# A helical minibinder against a DUF4116 protein

The starting design is a 65-residue minibinder with two helices. Its first helix lies along the target, a DUF4116 domain-containing protein from Acinetobacter kyonggiensis, facing tyrosines, arginines and lysines. The second contributes little beyond a salt bridge. All structures and binding outcomes here are computed, not measured.

Target: MALRKDGMAIRDILNPTSSMCLMAIENNPMSIQFIDNPSKDLCEYAVKLRPYAIQYIDVYYEDLWMKAVEQRAYVIQFLKEYSEKILKYALHCNPLSLKYIKKEFQSEVIINFALSKDATMKKYIR

Starting binder: EEESEMEKIIIEDIIEILFEIIEELEKFIFRLKKIGNDEAKEIADELEKIVKKLEEILEELKELL

Computed backbone of the complex, before any changes:
């Protein structure tokens, strides 16, 4: 089936079935951006395969964000709204997350937490 | 139009790969600095230069999106 070879082809399918969405995500998790109102399970699957796909998931799932930042620090840059919990968790998993945390999210609390984990992170303060 | 969309998909894939490479290189740099001898420090410095170049390329690629 074409979706097994090119998951991004789902963009051209009107009202795809759950099975088609799953095949598209298995081939390329970035296909999530073309699926209208994807289920939480589908979103979790896409992020498990490629955390980078989190940027295309419009619904905020706190647990999904925690899994994404645990897998890859750089995805914290896609966080749309300030969340002390997610920002601290990202820094707990990897202090290098500060490099990718937006300036507007670098509150005094977040900066102090980052430096408590690794003082050399001071070079990423914006 | 369709070529431009394909190009953006390819560029985005490359950007993701660069982020992953940078993240792994920074882990190696951290480990080398923990060793602390002059040779490890020299290698860490060279890797930091590579990271900076990759970051420049990453920013250029983002401008194509």
């Amino acid at each position: 089936m074409a979706l097994r070879k090119d998951g991004m082809a789902i963009r051209d399918i009107l009202n795809p079935t759950s099975s088609m969405c799953l095949m598209a995500i298995e081939n390329n998790p970035m296909s999530i951006q073309f699926i209208d109102n994807p289920s939480k399970d589908l979103c979790e699957y896409a992020v498990k395969l490629r955390p980078y796909a989190i940027q295309y998931i419009d619904v905020y799932y706190e647990d999904l964000w925690m899994k994404a930042v645990e897998q890859r620090a750089y995805v914290i840059q896609f966080l749309k709204e300030y969340s002390e919990k997610i920002l601290k968790y990202a820094l707990h998993c990897n202090p290098l997350s500060l490099k990718y945390i937006k300036k507007e999210f670098q509150s005094e609390v977040i900066i102090n937490f980052a430096l408590s984990k690794d003082a050399t992170m001071k070079k990423y303060i914006r | 139009e369709e070529e431009s969309e394909m190009e953006k998909i390819i560029i985005e894939d490359i950007i993701e790969i660069l982020f992953e490479i940078i993240e792994e290189l920074e882990k190696f740099i951290f480990r080398l600095k923990k060793i602390g001898n002059d040779e490890a420090k020299e290698i860490a410095d060279e890797l930091e230069k590579i990271v900076k170049k990759l970051e420049e390329i990453l920013e250029e690629l983002k401008e194509l999106l």

## The early and middle turns of the first helix

Trial 1 makes E12T. The binder's Glu12 packs against the target's Met30, Tyr52 and Tyr56 and hydrogen-bonds to its Gln55 and Tyr56. With this mutation, binding is predicted to go down. Threonine only grazes the target, probably because it is too short to keep those bonds.

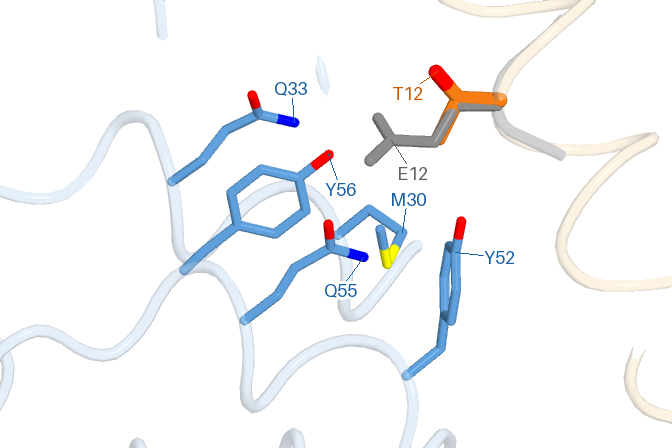
E12T beside target Met30, Tyr52, Gln55 and Tyr56, with the old side chain gray, the new one orange and the target's residues blue. Dashes in these pictures mark polar contacts in a single prediction; a bond that most other predictions lack is treated as absent in the text.

Trial 2 combines E5K, D13Y and E24D, whose original residues form salt bridges with the target's Arg11, Arg50 and Arg72, respectively. The variant shows a predicted gain in affinity and becomes the working design. Lys5 packs against target Arg11, Tyr13 against Arg50, and Asp24 keeps the bridge to Arg72. An aromatic ring against arginine is often favorable, but no single mutation can be credited.

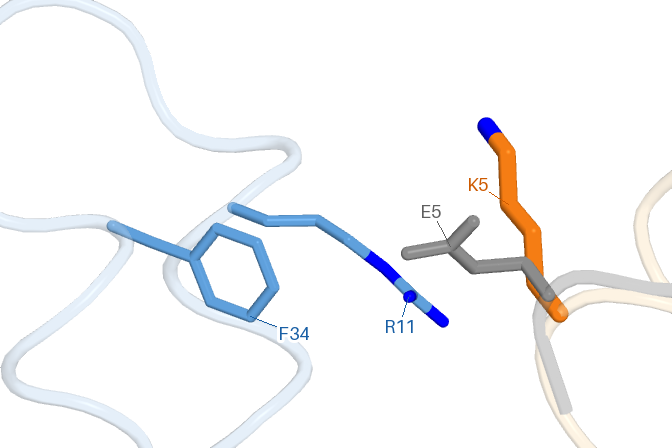
E5K with target Arg11 and Phe34.

Trial 3 makes E12D, where the binder's glutamate now packs against target Tyr52 and Tyr56 and hydrogen-bonds to the latter. The mutation renders the binder stickier in the model and is kept. Asp12 hydrogen-bonds to both tyrosines, suggesting that the shorter arm places its carboxylate better.

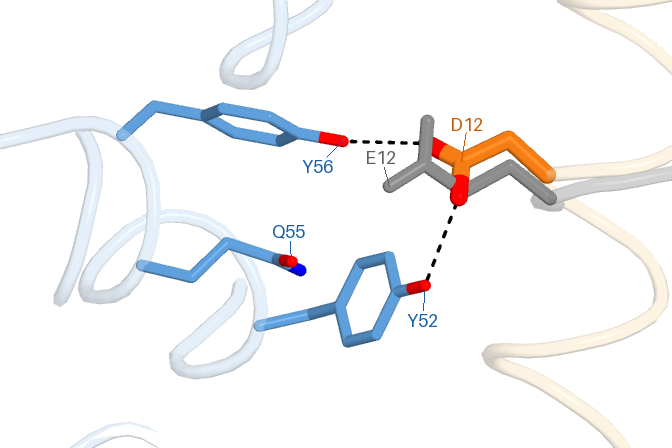
E12D with target Tyr52, Gln55 and Tyr56.

Trial 4 makes F19Y. The binder's Phe19 nestles among target Tyr52, Tyr74, Gln77 and Tyr100. With tyrosine here, binding is expected to stay about flat, so phenylalanine remains. The packing persists and a hydrogen bond to target Gln77 appears, perhaps only repaying the cost of taking the hydroxyl out of water.

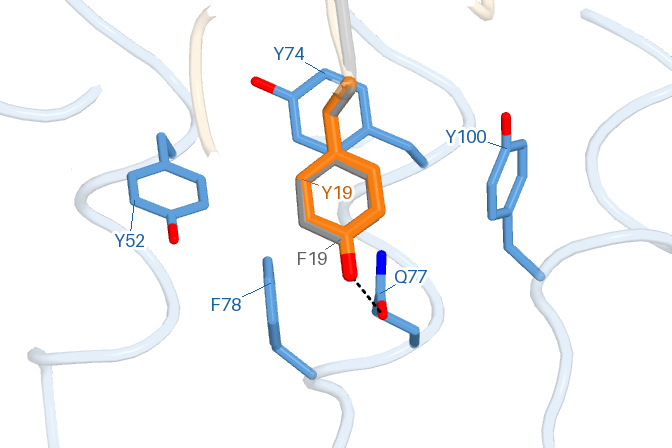
F19Y with target Tyr52, Tyr74, Gln77 and Tyr100.

Trial 5 makes D12Y, replacing the aspartate bonded to target Tyr52 and Tyr56. The variant shows a large predicted loss in affinity and is dropped. Only a backbone hydrogen bond to target Tyr52 remains, so a bulky ring seems a poor substitute for the carboxylate.

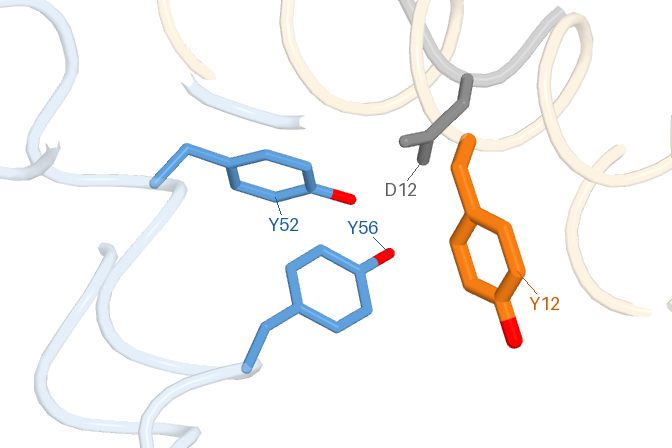
D12Y with target Tyr52 and Tyr56.

## Charged positions along the interface

Trial 6 combines K5R, E16Q and K33E. The binder's Lys5 and Lys33 sit near like charges, target Arg11 and Lys123, while its Glu16 bridges to Arg50 and rests on Tyr52. Together the mutations render the binder less sticky in the model and are discarded. Arg5 gains a bridge to the target's Asp12, Glu33 finds no stable partner, and Gln16 keeps the packing but loses its bridge. That last change is a plausible cause, though not isolated here.

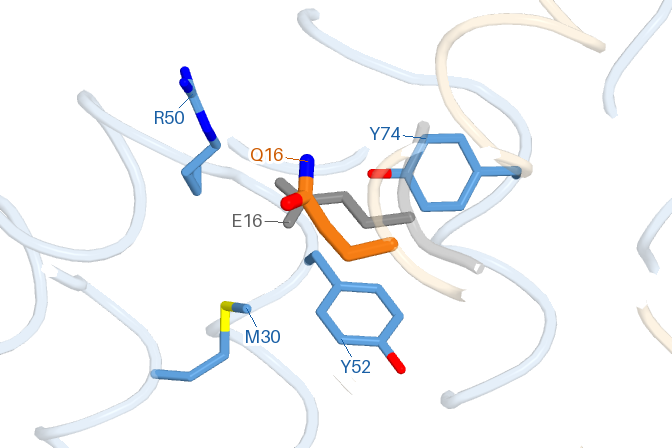
E16Q with target Arg50, Tyr52 and Tyr74.

Trial 7 combines I9L, E23R and E26N. The binder's Ile9 touches target Met8. Its Glu23 bridges to Arg72 and hydrogen-bonds to the backbone of Ala73 and Tyr74, and its Glu26 touches Leu96 and bridges to Lys99. With these mutations, binding is predicted to fall sharply, and none is kept. The model cannot place the variant reliably. Removing acids and adding an arginine opposite a basic surface may be responsible.

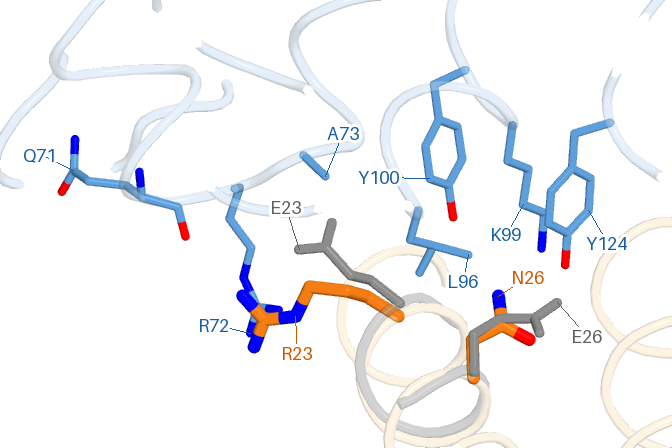
E23R and E26N laid onto the earlier design's pose, with target Arg72, Ala73, Leu96 and Lys99.

Trial 8 combines E20I, E23D and F30I. The binder's Glu20 bridges to target Arg72 and hydrogen-bonds to Tyr74, Glu23 holds the same arginine and the neighboring backbone, and Phe30 brushes Asp118. The variant shows a large predicted loss in affinity and is set aside. Ile20 keeps only packing, Ile30 has no lasting contact, and Asp23 retains the bridge without the backbone bonds. Glutamate's reach may matter at position 23, though the causes cannot be separated.

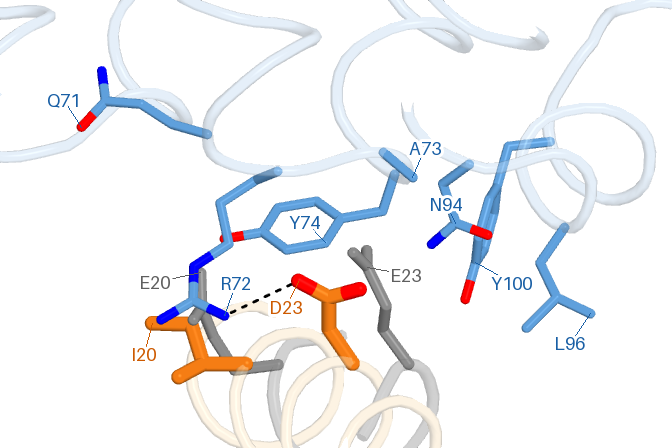
E23D and E20I with target Arg72, Ala73 and Tyr74.

Trial 9 combines D12M, E23D and E55W. The binder's Asp12 bonds to target Tyr52 and Tyr56, Glu23 to Arg72 and the adjoining backbone, and Glu55, on the second helix, to Lys99. The mutations render the binder far less sticky in the model and are not kept. No trustworthy placement emerges, perhaps because widely spaced polar anchors are disturbed at once.

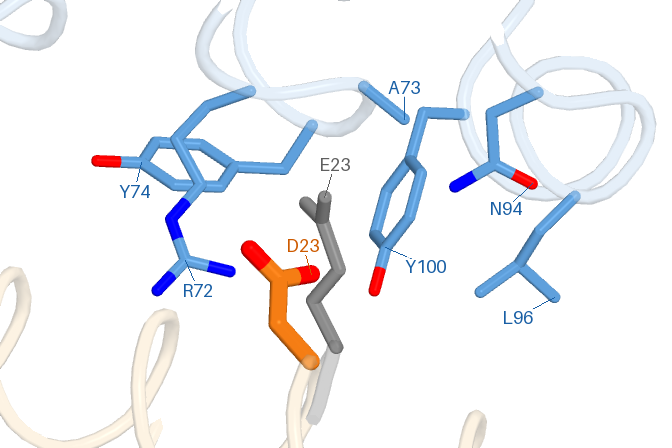
E23D laid onto the earlier design's pose, with target Arg72, Ala73 and Tyr74.

## The rim and the aromatic contacts

Trial 10 combines K5L, I22T and E48D. The binder's Lys5 lies against target Arg11, Ile22 skims Lys99 and Tyr100, and Glu48 skims Lys123. With these mutations, predicted binding stays about level, and the working design stands. Leu5 still packs on the arginine, Thr22 grazes target Tyr100, and Asp48 has no stable partner. These contacts appear peripheral.

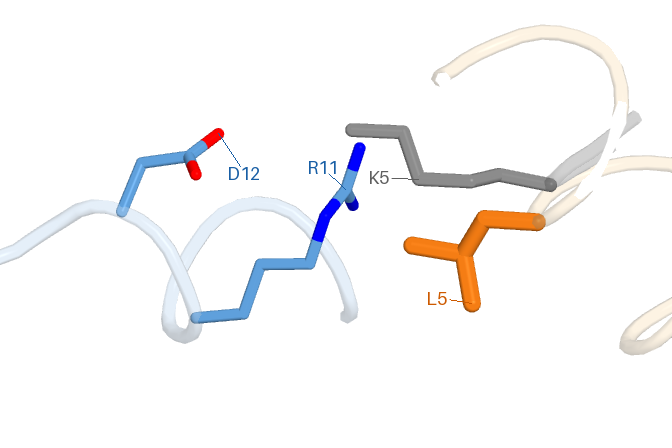
K5L with target Arg11 and Asp12.

Trial 11 combines F19W, F30Y and K33E. The binder's Phe19 sits in the target's tyrosine cluster, Phe30 brushes Asp118, and Lys33 faces Lys123. The variant shows a predicted gain in affinity and becomes the working design. Trp19 packs against target Tyr74, Gln77 and Tyr100. Tyr30 hydrogen-bonds to target Asp118 and packs against it and Met121, while Glu33 bridges to Lys123. These contacts seem to outweigh the loss of binder Glu20's polar bonds and Glu26's packing on target Leu96. The credit is shared, and K33E made no such bridge in trial 6.

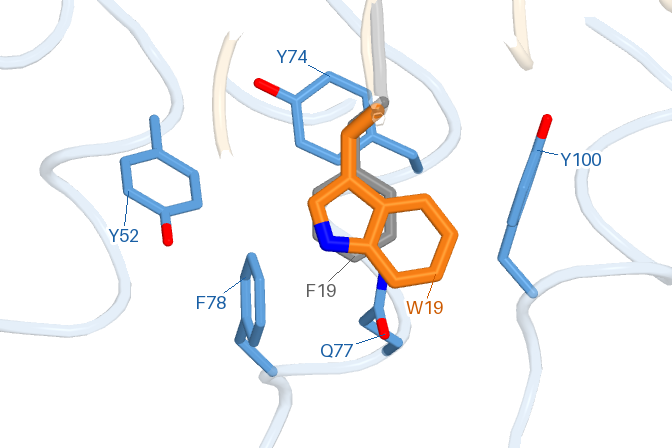
F19W with target Tyr52, Tyr74, Gln77 and Tyr100.

Trial 12 makes E16S, replacing the glutamate that bridges to target Arg50 and rests on Tyr52. The mutation renders the binder less sticky in the model and is dropped. Ser16 keeps the packing but not the bridge. The binder's Glu20 takes up target Arg50, while its Glu26 loses a hydrogen bond to Tyr124. Together with trial 6, this suggests that position 16 needs its charge.

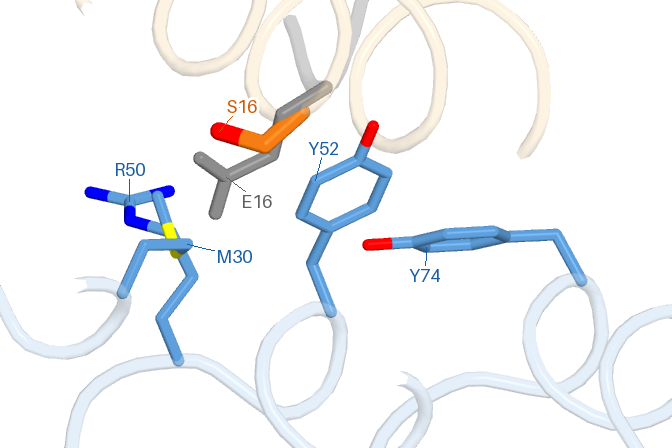
E16S with target Arg50, Tyr52 and Tyr74.

## The second helix and the loop

Trial 13 makes L64M near the binder's C-terminus, where leucine has no lasting target contact. With methionine here, binding is expected to stay about flat, and leucine remains. The new side chain likewise stays clear of the target.

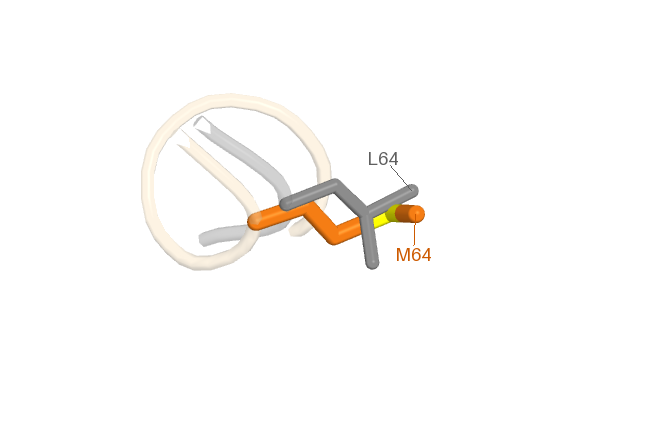
L64M, with no target residue close enough to draw.

Trial 14 makes N37G in the binder's loop, also off the interface. The variant shows essentially no change in predicted affinity and is not adopted. Glycine makes no stable target contact either, and any added flexibility seems to matter little.

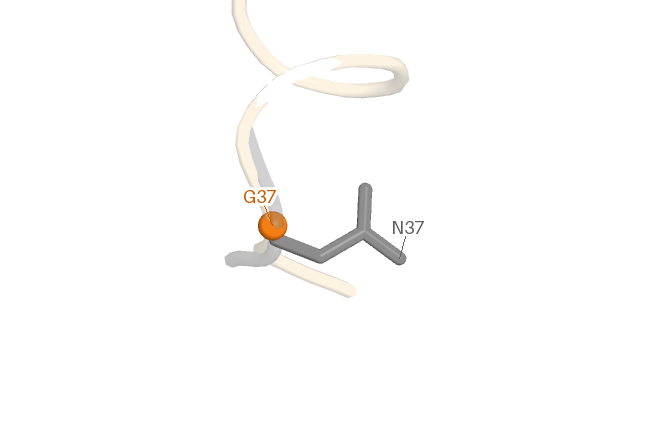
N37G, with no target residue near enough to show.

## Along the first helix again

Trial 15 makes E26D. The binder's Glu26 packs against and bridges to target Lys99 and hydrogen-bonds to Tyr124. The mutation renders the binder far less sticky in the model and is discarded. Asp26 keeps the bridge but bonds to target Tyr74 instead. Meanwhile, the binder's Asp12 loses target Tyr52, and its Trp19 trades Tyr74 for Tyr52. The shorter side chain appears to shift the helix, disturbing even distant contacts.

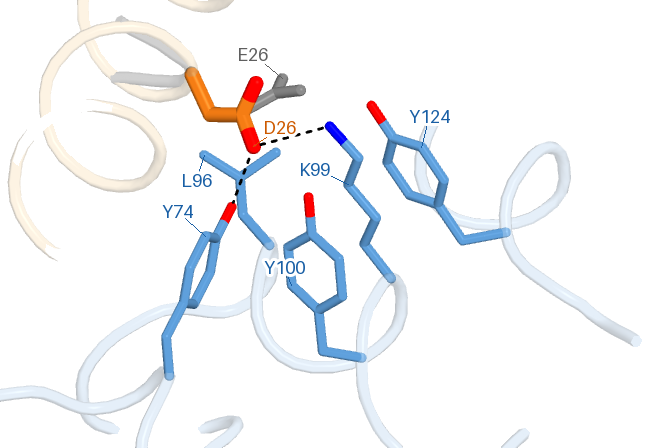
E26D with target Tyr74, Lys99 and Tyr124.

Trial 16 combines D12T, E20D and K27M. The binder's Asp12 bonds to target Tyr52 and Tyr56, Glu20 rests on Arg72 and Tyr74, and Lys27 sits near Arg72. With these mutations, binding is predicted to drop steeply, and none is kept. Asp20 bridges to target Arg50 and Arg72, and Met27 reaches Leu96. However, Thr12 hardly reaches the tyrosines, and the binder's Tyr13 leaves Arg50. Given trial 1, threonine is a likely contributor.

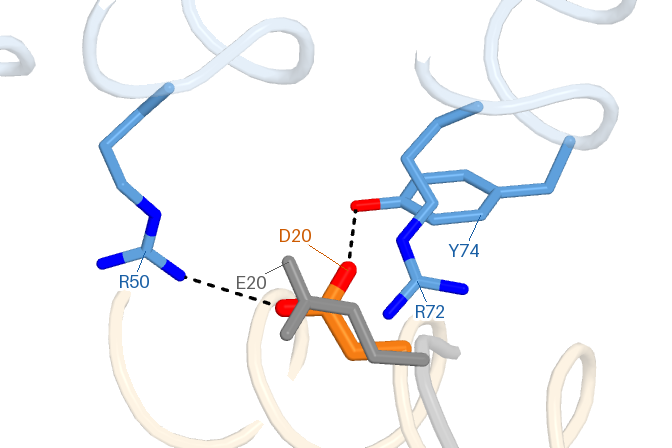
E20D with target Arg50, Arg72 and Tyr74.

Trial 17 makes I10E, where the binder's isoleucine has no lasting target contact. The variant shows about the same predicted affinity, so isoleucine stays. Glutamate also finds no partner, which probably explains the indifference.

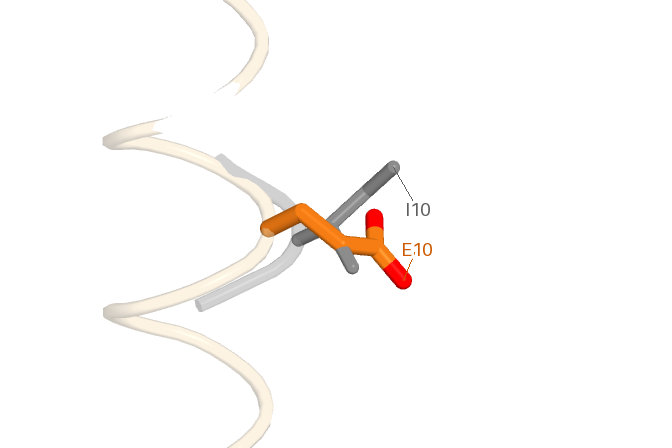
I10E, with no target residue within drawing range.

## What the target wants

The best design overall comes from trial 11 and carries E5K, E12D, D13Y, F19W, E24D, F30Y and K33E. It is predicted to bind far better than the start, with a confidently modelled interface.

Final binder: EEESKMEKIIIDYIIEILWEIIEDLEKFIYRLEKIGNDEAKEIADELEKIVKKLEEILEELKELL

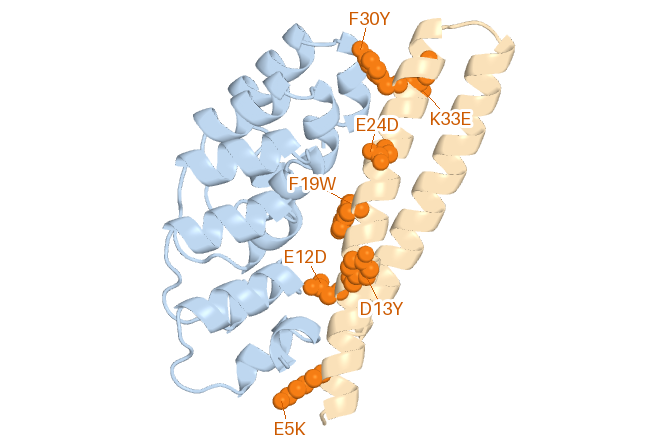
The final complex, with the target pale blue, the binder pale orange and the side chains that differ from the start as orange spheres.

The predictions favor a helix presenting acids of the right length. Single mutations support binder Asp12 against target Tyr52 and Tyr56, Glu16 against Arg50, and Glu26 against Lys99 and Tyr124. Combined mutations suggest keeping Glu23 against target Arg72 and the backbone beside it.

The predictions also favor an aromatic residue at binder position 19, among target Tyr74, Gln77 and Tyr100. Tyr13 against target Arg50, Tyr30 against Asp118 and Met121, and Glu33 against Lys123 all belong to improved designs, though none is tested alone. Binder positions 5, 10, 37 and 64 appear tolerant.

The modelled outcomes argue against threonine or bulky residues at position 12, neutralizing position 16, and shortening Glu26 or, less certainly, Glu23. On this target, they favor a charge that sits at the right distance from its partner.